Designing a minibinder for a Knr4/Smi1-like domain-containing protein

The target is a Knr4/Smi1-like domain-containing protein from Bacillota.

Target sequence: MEFKDGSIIYPLPDDTLLSEKEGKWRINLPETYKEFIKKYNGGTPIKDSFKCNSHVYAIDRFLCILKVTGERDDEYYDIGVVRTQLDERIVFDENLVGTELLPIAVLFAGDFVCLDYRNNVEEPVVCVWNHEESSDLNPITYIVSNSFEEFLNMLTE

Starting binder sequence: NERIRRLVEYFLDLVEDYFKGSQYPYRESRNNRRAFREFRRDFERDFNRLFRTFLRRLRRILAQ

A model of the two together, with the target as the first chain:
Amino acid sequence: MEFKDGSIIYPLPDDTLLSEKEGKWRINLPETYKEFIKKYNGGTPIKDSFKCNSHVYAIDRFLCILKVTGERDDEYYDIGVVRTQLDERIVFDENLVGTELLPIAVLFAGDFVCLDYRNNVEEPVVCVWNHEESSDLNPITYIVSNSFEEFLNMLTE
Amino acid sequence: NERIRRLVEYFLDLVEDYFKGSQYPYRESRNNRRAFREFRRDFERDFNRLFRTFLRRLRRILAQ
Repeated sequence: MEFKDGSIIYPLPDDTLLSEKEGKWRINLPETYKEFIKKYNGGTPIKDSFKCNSHVYAIDRFLCILKVTGERDDEYYDIGVVRTQLDERIVFDENLVGTELLPIAVLFAGDFVCLDYRNNVEEPVVCVWNHEESSDLNPITYIVSNSFEEFLNMLTE
Repeated sequence: NERIRRLVEYFLDLVEDYFKGSQYPYRESRNNRRAFREFRRDFERDFNRLFRTFLRRLRRILAQ
């Protein structure tokens, strides 16, 4: 899989950092996603397009996982930081039992690709979260694929 | 109360991540008066939003 030169954000996460995030977010990240992020943290893919809900979307960038920010403007793309900006607009259950939607890529025009844990906490599906239609405790999403691996395989130019 | 505990933990996690994300903008703006004024305005707006959301959720729990 090819990425725009200089788009990958360093340092790359290791298994320790990923395990810390899984604990914090109370989810299990898919193995294919962990392998991906350990190589391509925050990258902008060359094959950036996919179809969902009768629309063609383009990935601006995959979000990154960092232990600390402060060296560059990469705080705009850290998953933890993005969650602070979306807050209740990615929450369905106000009881906050666990993460329901985890944003993993930002799309042009401001929507996000998310891992969706609502119906299978061990094998999340991939969805688009729509920023214009979503409101507090009422996220609006459209399914893209049944797994992260399937999502990567559907990307085109 | 389990709901309140989860809410407090969720809020503190968001605040931690927000502070993490604000370290670089702070360092880049602190020596330029115009840039620092803009940083401070954005920081106060964003933190107030997180805190007001926390209070609203807390009020909902207490009303039940």

Every structure and binding effect described here comes from prediction rather than measurement.

1. What happens when the binder's second helix receives R49→K and R60→S? The candidate underperforms the starting sequence in silico. R49 donates a hydrogen bond to the backbone of target T84, whereas K49 forms salt bridges with target D87 and D136. S60 trades the arginine's salt bridge with target E94 for a hydrogen bond to target N95. Other contacts appear, but the binder's first helix loses three: R3 with target N95, Y10 with target D87 and L14 with target T84. These losses may outweigh the new charge pairs, though neither replacement can be blamed individually. The starting sequence remains the parent sequence.

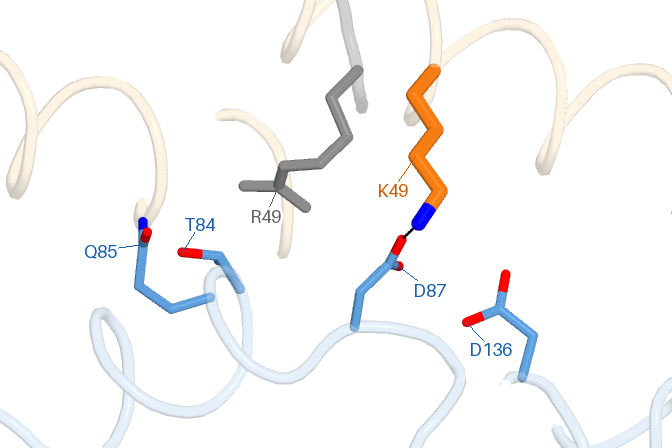
R49→K is shown near target T84, Q85, D87 and D136, with the old side chain in gray, the new one in orange and target residues in blue. Throughout, dashed lines are the polar contacts of just the one model drawn; the discussion ignores those that don't recur across predictions.

2. How does the binder fare with R6→Y, E16→K and D17→M in its first helix? By the model, it is far less likely to bind. In the parent sequence, R6 hydrogen-bonds to the backbone of target N95 and rests against target V97. E16 and D17 both form salt bridges with target K24, and D17 also lies against target G80. The candidate cannot be placed reliably, so its contacts are unknown. Removing both acidic partners of a lysine and putting a positive charge nearby is a plausible cause, although the tyrosine may contribute. The parent sequence stays.

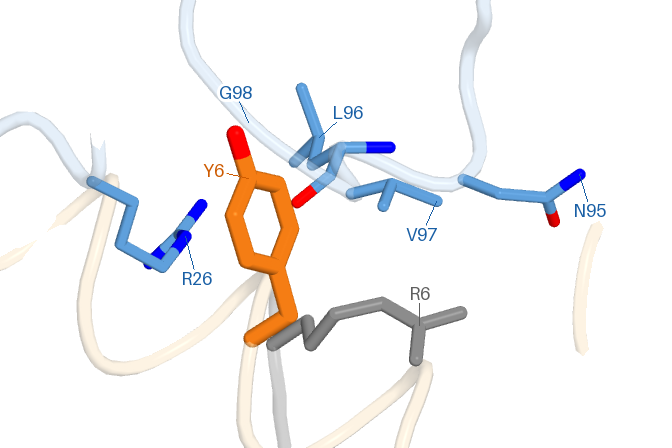
R6→Y is shown near target R26, N95, L96 and V97, with the candidate laid onto the parent sequence's pose.

3. What does R57→G, in the binder's second helix, do on its own? It makes the candidate underperform badly in silico. R57 forms salt bridges with target D87 and E88 and lies along E88, while the glycine version has no dependable position on the target. Glycine offers no side chain to this acidic patch and also tends to destabilize helices, so either effect could explain the result. The replacement is dropped.

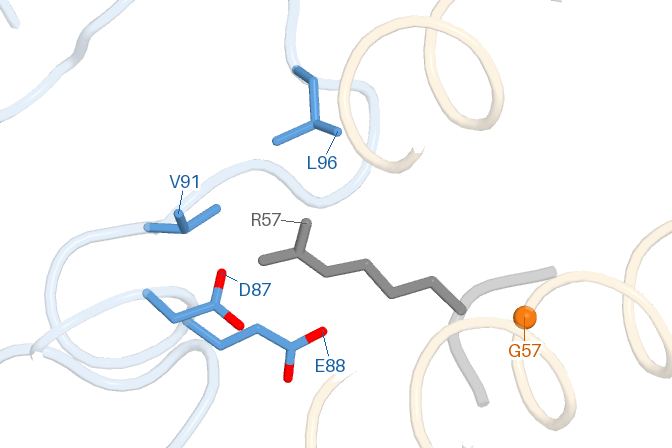
R57→G is shown near target D87, E88, V91 and L96, with the candidate laid onto the parent sequence's pose.

4. How do D13→S and D17→R, a turn apart on the binder's first helix, affect the prediction? Binding becomes much less likely, by the model. In the parent sequence, D13 sits against target K24 and D17 forms a salt bridge with it. No trustworthy complex emerges for the candidate. As in candidate 2, negative charge is removed and positive charge added beside this lysine, which suggests that it favors acidic neighbors. Neither replacement is tested alone, and neither is kept.

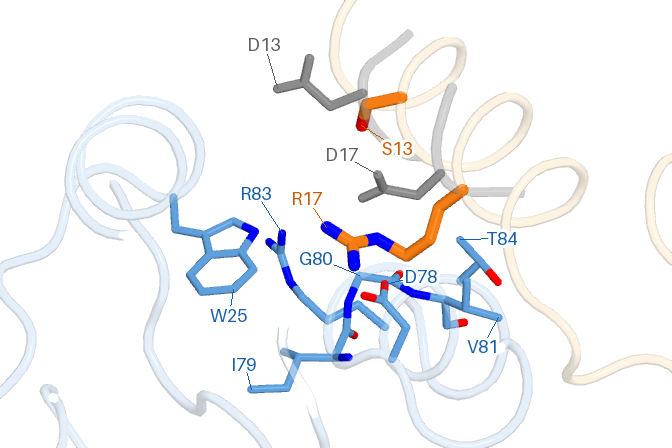
D17→R and D13→S are shown near target D78, G80, R83 and T84, with the candidate laid onto the parent sequence's pose.

5. What follows from K20→N, Y24→S and R27→S, toward the end of the binder's first helix? The candidate falls far below the parent sequence in silico. Binder K20, although close to the like-charged target K21, forms a salt bridge with target D78, hydrogen bonds with target L66 and T69, and a contact with target V68. Binder Y24 covers target G70 through D73, and binder R27 hydrogen-bonds to the G70 backbone. With all three shortened, the model cannot settle on a placement. The small polar side chains probably leave too little surface to hold this target loop, and the parent sequence is unchanged.

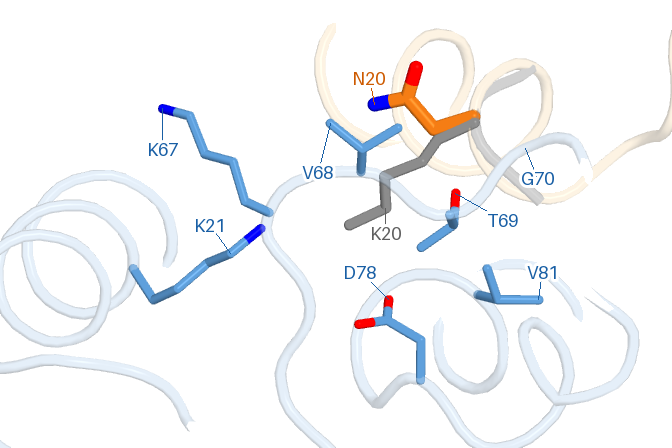
K20→N is shown near target K21, V68, T69 and D78.

6. What is the effect of L7→F in the binder's first helix? The model rates this candidate far less likely to bind. L7 only grazes target L96, and the phenylalanine version yields no reliable arrangement of the two proteins. So slight a contact does not explain so large an effect. The rigid ring may crowd the interface or disturb how the binder's own helices fit together. Leucine stays.

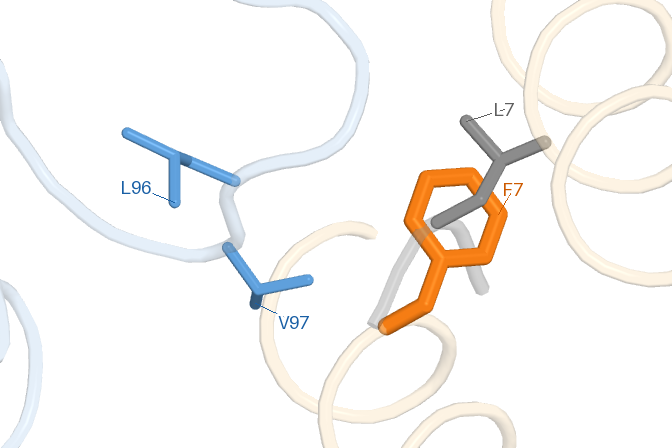
L7→F is shown near target L96 and V97.

7. How does Y18→L, also in the binder's first helix, compare? It outperforms the parent sequence in silico. Y18 presses against target T84, whereas L18 only brushes target T84 and Q85. The gain therefore comes with no obvious added contact. A smaller side chain that favors helices may let the binder settle more comfortably against this target helix. The candidate becomes the parent sequence.

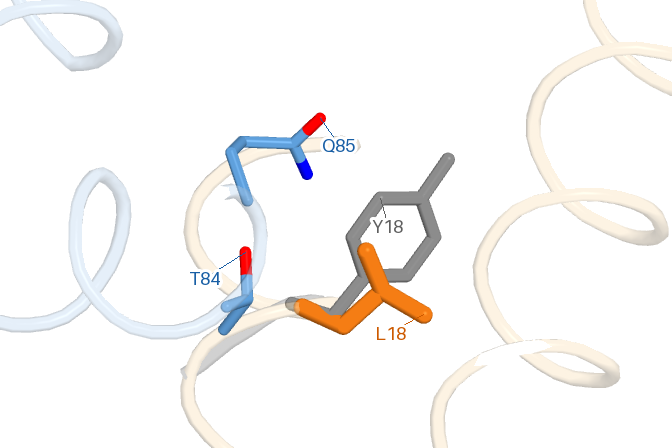
Y18→L is shown near target T84 and Q85.

8. What comes of combining E2→P, Q23→L and R33→P in the binder? The result is more likely to bind, by the model. Position 2 in the first helix and position 33 in the second have no lasting contact with the target before or after. Q23 merely skims target T69 and G70, while L23 sits against G70, whose lack of a side chain lets a nonpolar group approach the backbone. Binder D46 gains a hydrogen bond to target Q85, and binder R3 loses its bond to target N95. The leucine offers the most direct explanation, but the prolines could help by shaping the binder. All three carry forward.

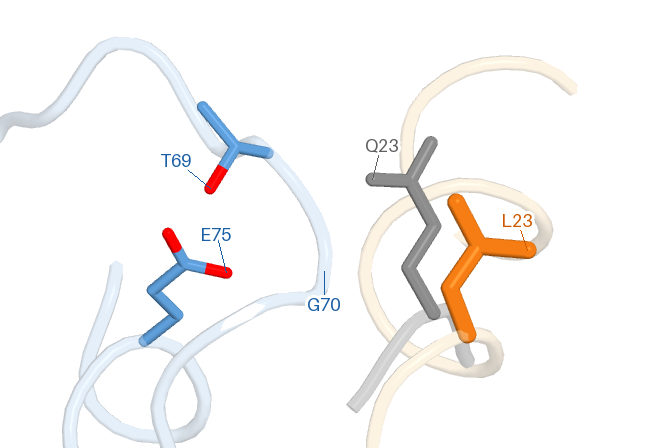
Q23→L is shown near target T69, G70 and E75.

9. Where do P2→E, Y24→I and R27→K leave the binder? It underperforms the parent sequence by a wide margin in silico. Position 2 still has no steady partner, and K27 preserves the arginine's hydrogen bond to the backbone of target G70. I24 meets target G70, E71 and R72 but lacks the tyrosine's contact with target D73, and binder E28 now lies near that like-charged aspartate. Reduced coverage and charge repulsion may account for the decline, although the three replacements are not separated here. The candidate is set aside.

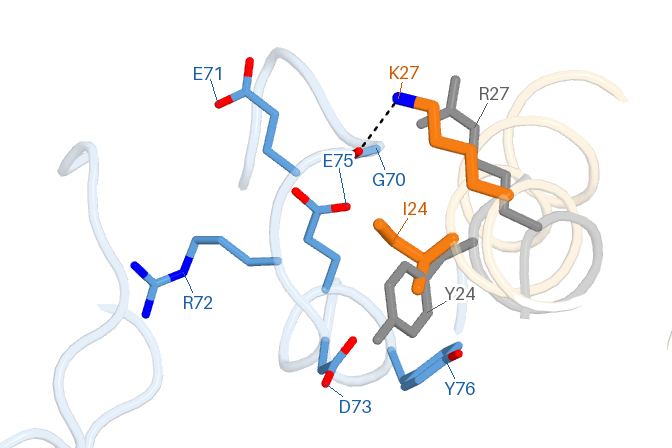
Y24→I and R27→K are shown near target G70, E71, R72 and D73.

10. How does the model respond to R49→F in the binder's second helix? It finds binding much less likely. In the current parent sequence, R49 makes only glancing contact with target T84 and Q85. F49 lies against target D87 and E88, while neighboring binder L50 loses its contact with D87. A nonpolar ring probably shields these carboxylates from water without offering a charge or hydrogen bond in return. Arginine is retained.

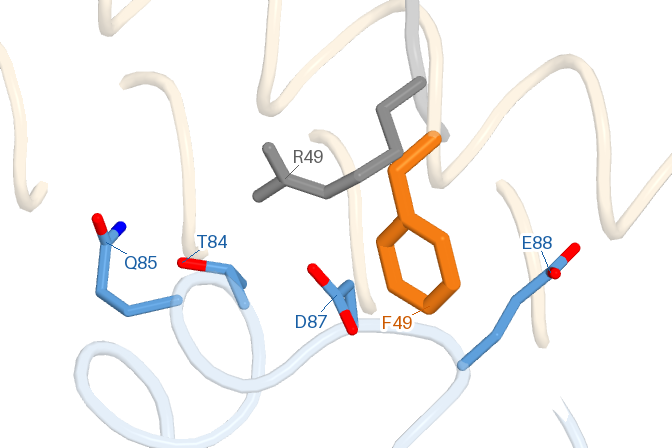
R49→F is shown near target T84, Q85, D87 and E88.

11. What do S22→Y and R27→K do together near the end of the binder's first helix? This pair outperforms the parent sequence in silico. Neither S22 nor Y22 holds a steady contact with the target. At position 27, the hydrogen bond shifts from the backbone of target G70 to that of target T69. Binder L23 gains contact with T69 too, while binder R57 loses contact with target E94. A closer fit to the loop may be responsible, but the credit cannot be divided. The result also suggests that K27 is not the main liability in candidate 9. Both replacements join the parent sequence.

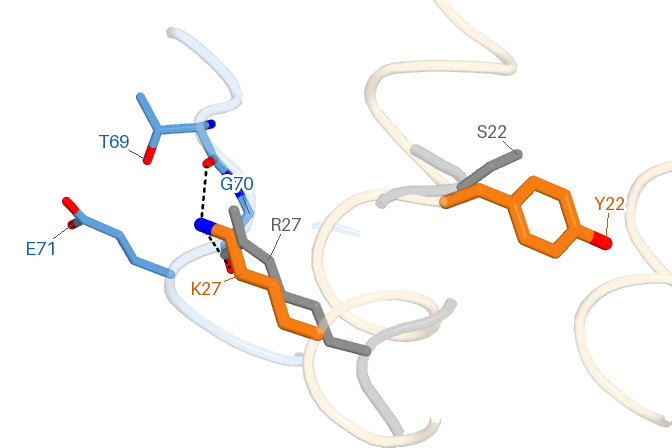
R27→K and S22→Y are shown near target T69, G70 and E71.

12. What happens with R6→K, which preserves a positive charge on the binder's first helix? The candidate is less likely to bind, by the model. R6 now rests against target R26 and L96 and hydrogen-bonds to the L96 backbone, despite sharing the charge of R26. K6 keeps that unfavorable proximity and loses the useful contacts. A new salt bridge between binder R49 and target D87 does not make up the difference. Arginine's flat, hydrogen-bonding tip seems to matter beyond its charge, and R6 stays.

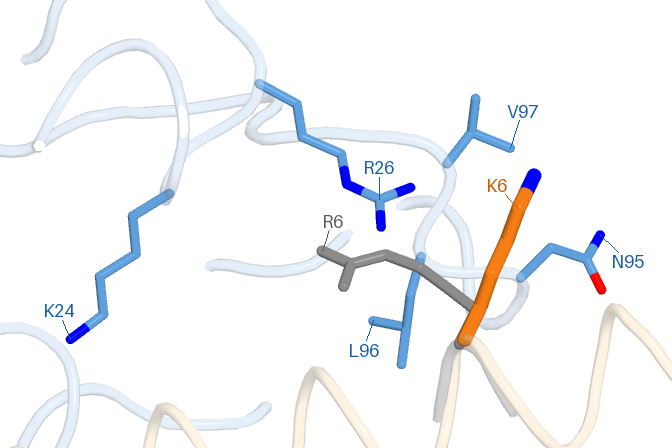
R6→K is shown near target R26, N95, L96 and V97.

13. How does the charge reversal K27→E play out in the binder? It underperforms in silico. K27 donates a hydrogen bond to the backbone of target T69, whereas E27 only just reaches target G70. Glutamate cannot donate to a backbone carbonyl, and nearby target E71 may repel it. Elsewhere, binder R49 gains a hydrogen bond to the backbone of target T84 and binder R6 loses contact with target R26. The parent sequence keeps its lysine.

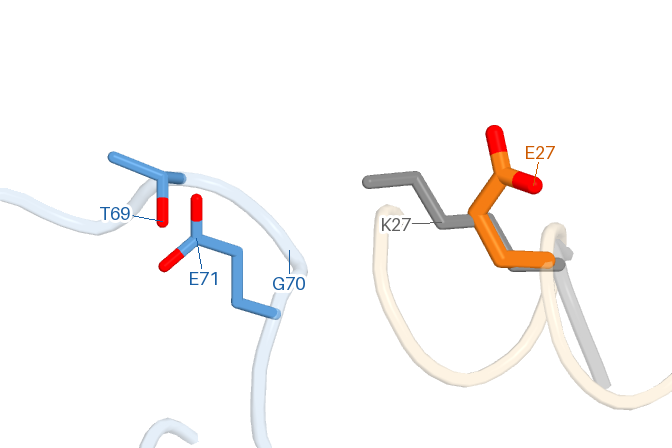
K27→E is shown near target T69, G70 and E71.

14. What results from R3→K and R56→K, one in each binder helix? By the model, the candidate is less likely to bind than the parent sequence. R3, which again hydrogen-bonds to target N95 in the parent sequence, gives way to a lysine that hardly meets it. R56 forms salt bridges with target E88 and D136, but K56 has no stable partner. Binder K27 gains a salt bridge with target E71. Arginine's longer reach and broader tip plausibly help at either site, though the paired change cannot show which matters more. Both arginines remain.

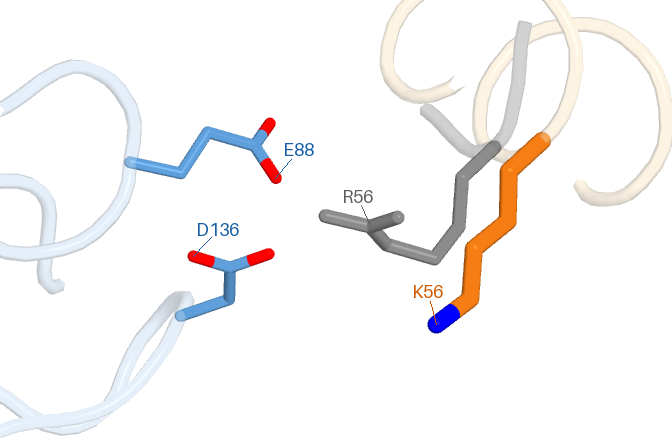
R56→K is shown near target E88 and D136.

15. What is the outcome of D17→E, K20→A and L23→I in the binder's first helix? The candidate underperforms sharply in silico. E17 preserves the salt bridge with target K24 and the contact with target G80. A20 loses the lysine's contact with target V68 and only skims target T69 and E75, while I23 keeps target G70 but gives up T69. A looser hold on the loop is the likeliest reading, although the longer glutamate cannot be ruled out. None of the three is kept.

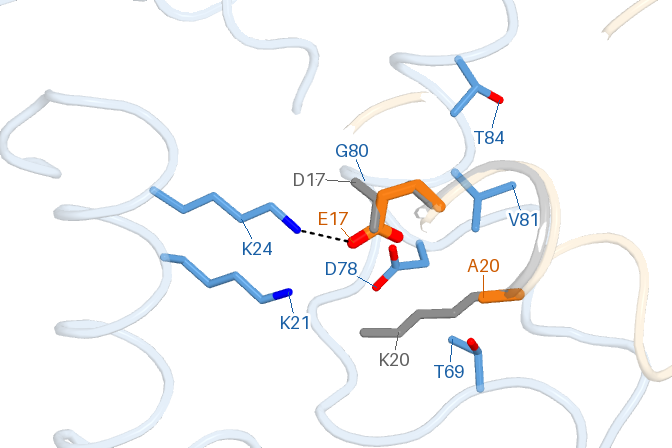
D17→E and K20→A are shown near target K24, T69, D78 and G80.

16. What does L18→Y, restoring the binder's original residue, do in this background? It makes binding far less likely, by the model. Both side chains now lie against target T84, but with tyrosine the hydrogen bond between binder D46 and target Q85 disappears. The larger ring may interfere with the fit around Q85. This agrees with candidate 7, so the model prefers leucine in two different backgrounds, and it stays.

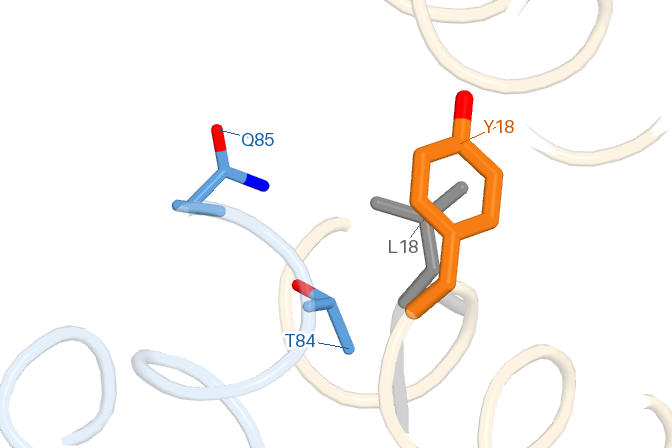
L18→Y is shown near target T84 and Q85.

The best design overall is candidate 11, which carries E2→P, Y18→L, S22→Y, Q23→L, R27→K and R33→P. It far outperforms the starting sequence in silico, and its interface is predicted with confidence.

Final binder sequence: NPRIRRLVEYFLDLVEDLFKGYLYPYKESRNNPRAFREFRRDFERDFNRLFRTFLRRLRRILAQ

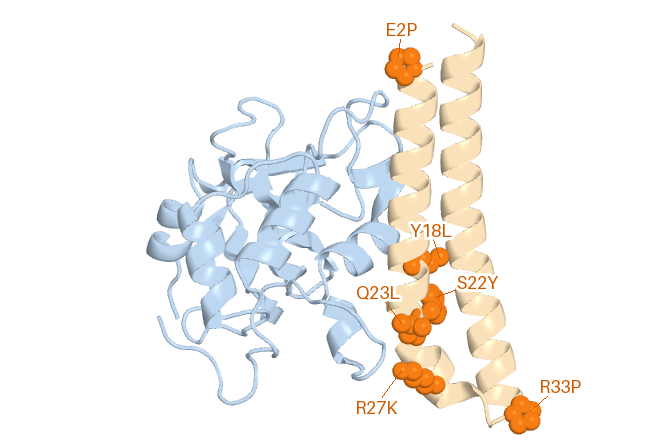
The final complex is shown with the target in pale blue, the binder in pale orange and the side chains that differ from the start as orange spheres.

On the binder's first helix, the predictions favor arginine over lysine at position 6, against target R26 and L96, and leucine over phenylalanine at position 7. Binder R3 hydrogen-bonds to target N95, and Y10 rests on target L96. Acidic side chains suit the target's basic residues, with binder E9 beside target R26 and binder D13 and D17 beside target K24. Binder L14 and L18 cover target T84, and position 18 does better with leucine than with tyrosine.

Along target V68 to D73, the predictions favor substantial side chains at binder K20, L23 and Y24, although the evidence comes from grouped replacements. Position 27 does better with a positively charged hydrogen-bond donor than with glutamate.

On the binder's second helix, D46 bonds to target Q85, L50 and T53 add close contact, and R56 and R60 pair with target E88, E94 and D136. The predictions also favor keeping R49 and R57. They argue against glycine at binder position 57, phenylalanine beside target D87 and E88, added positive charge facing target K24, and treating lysine as interchangeable with arginine.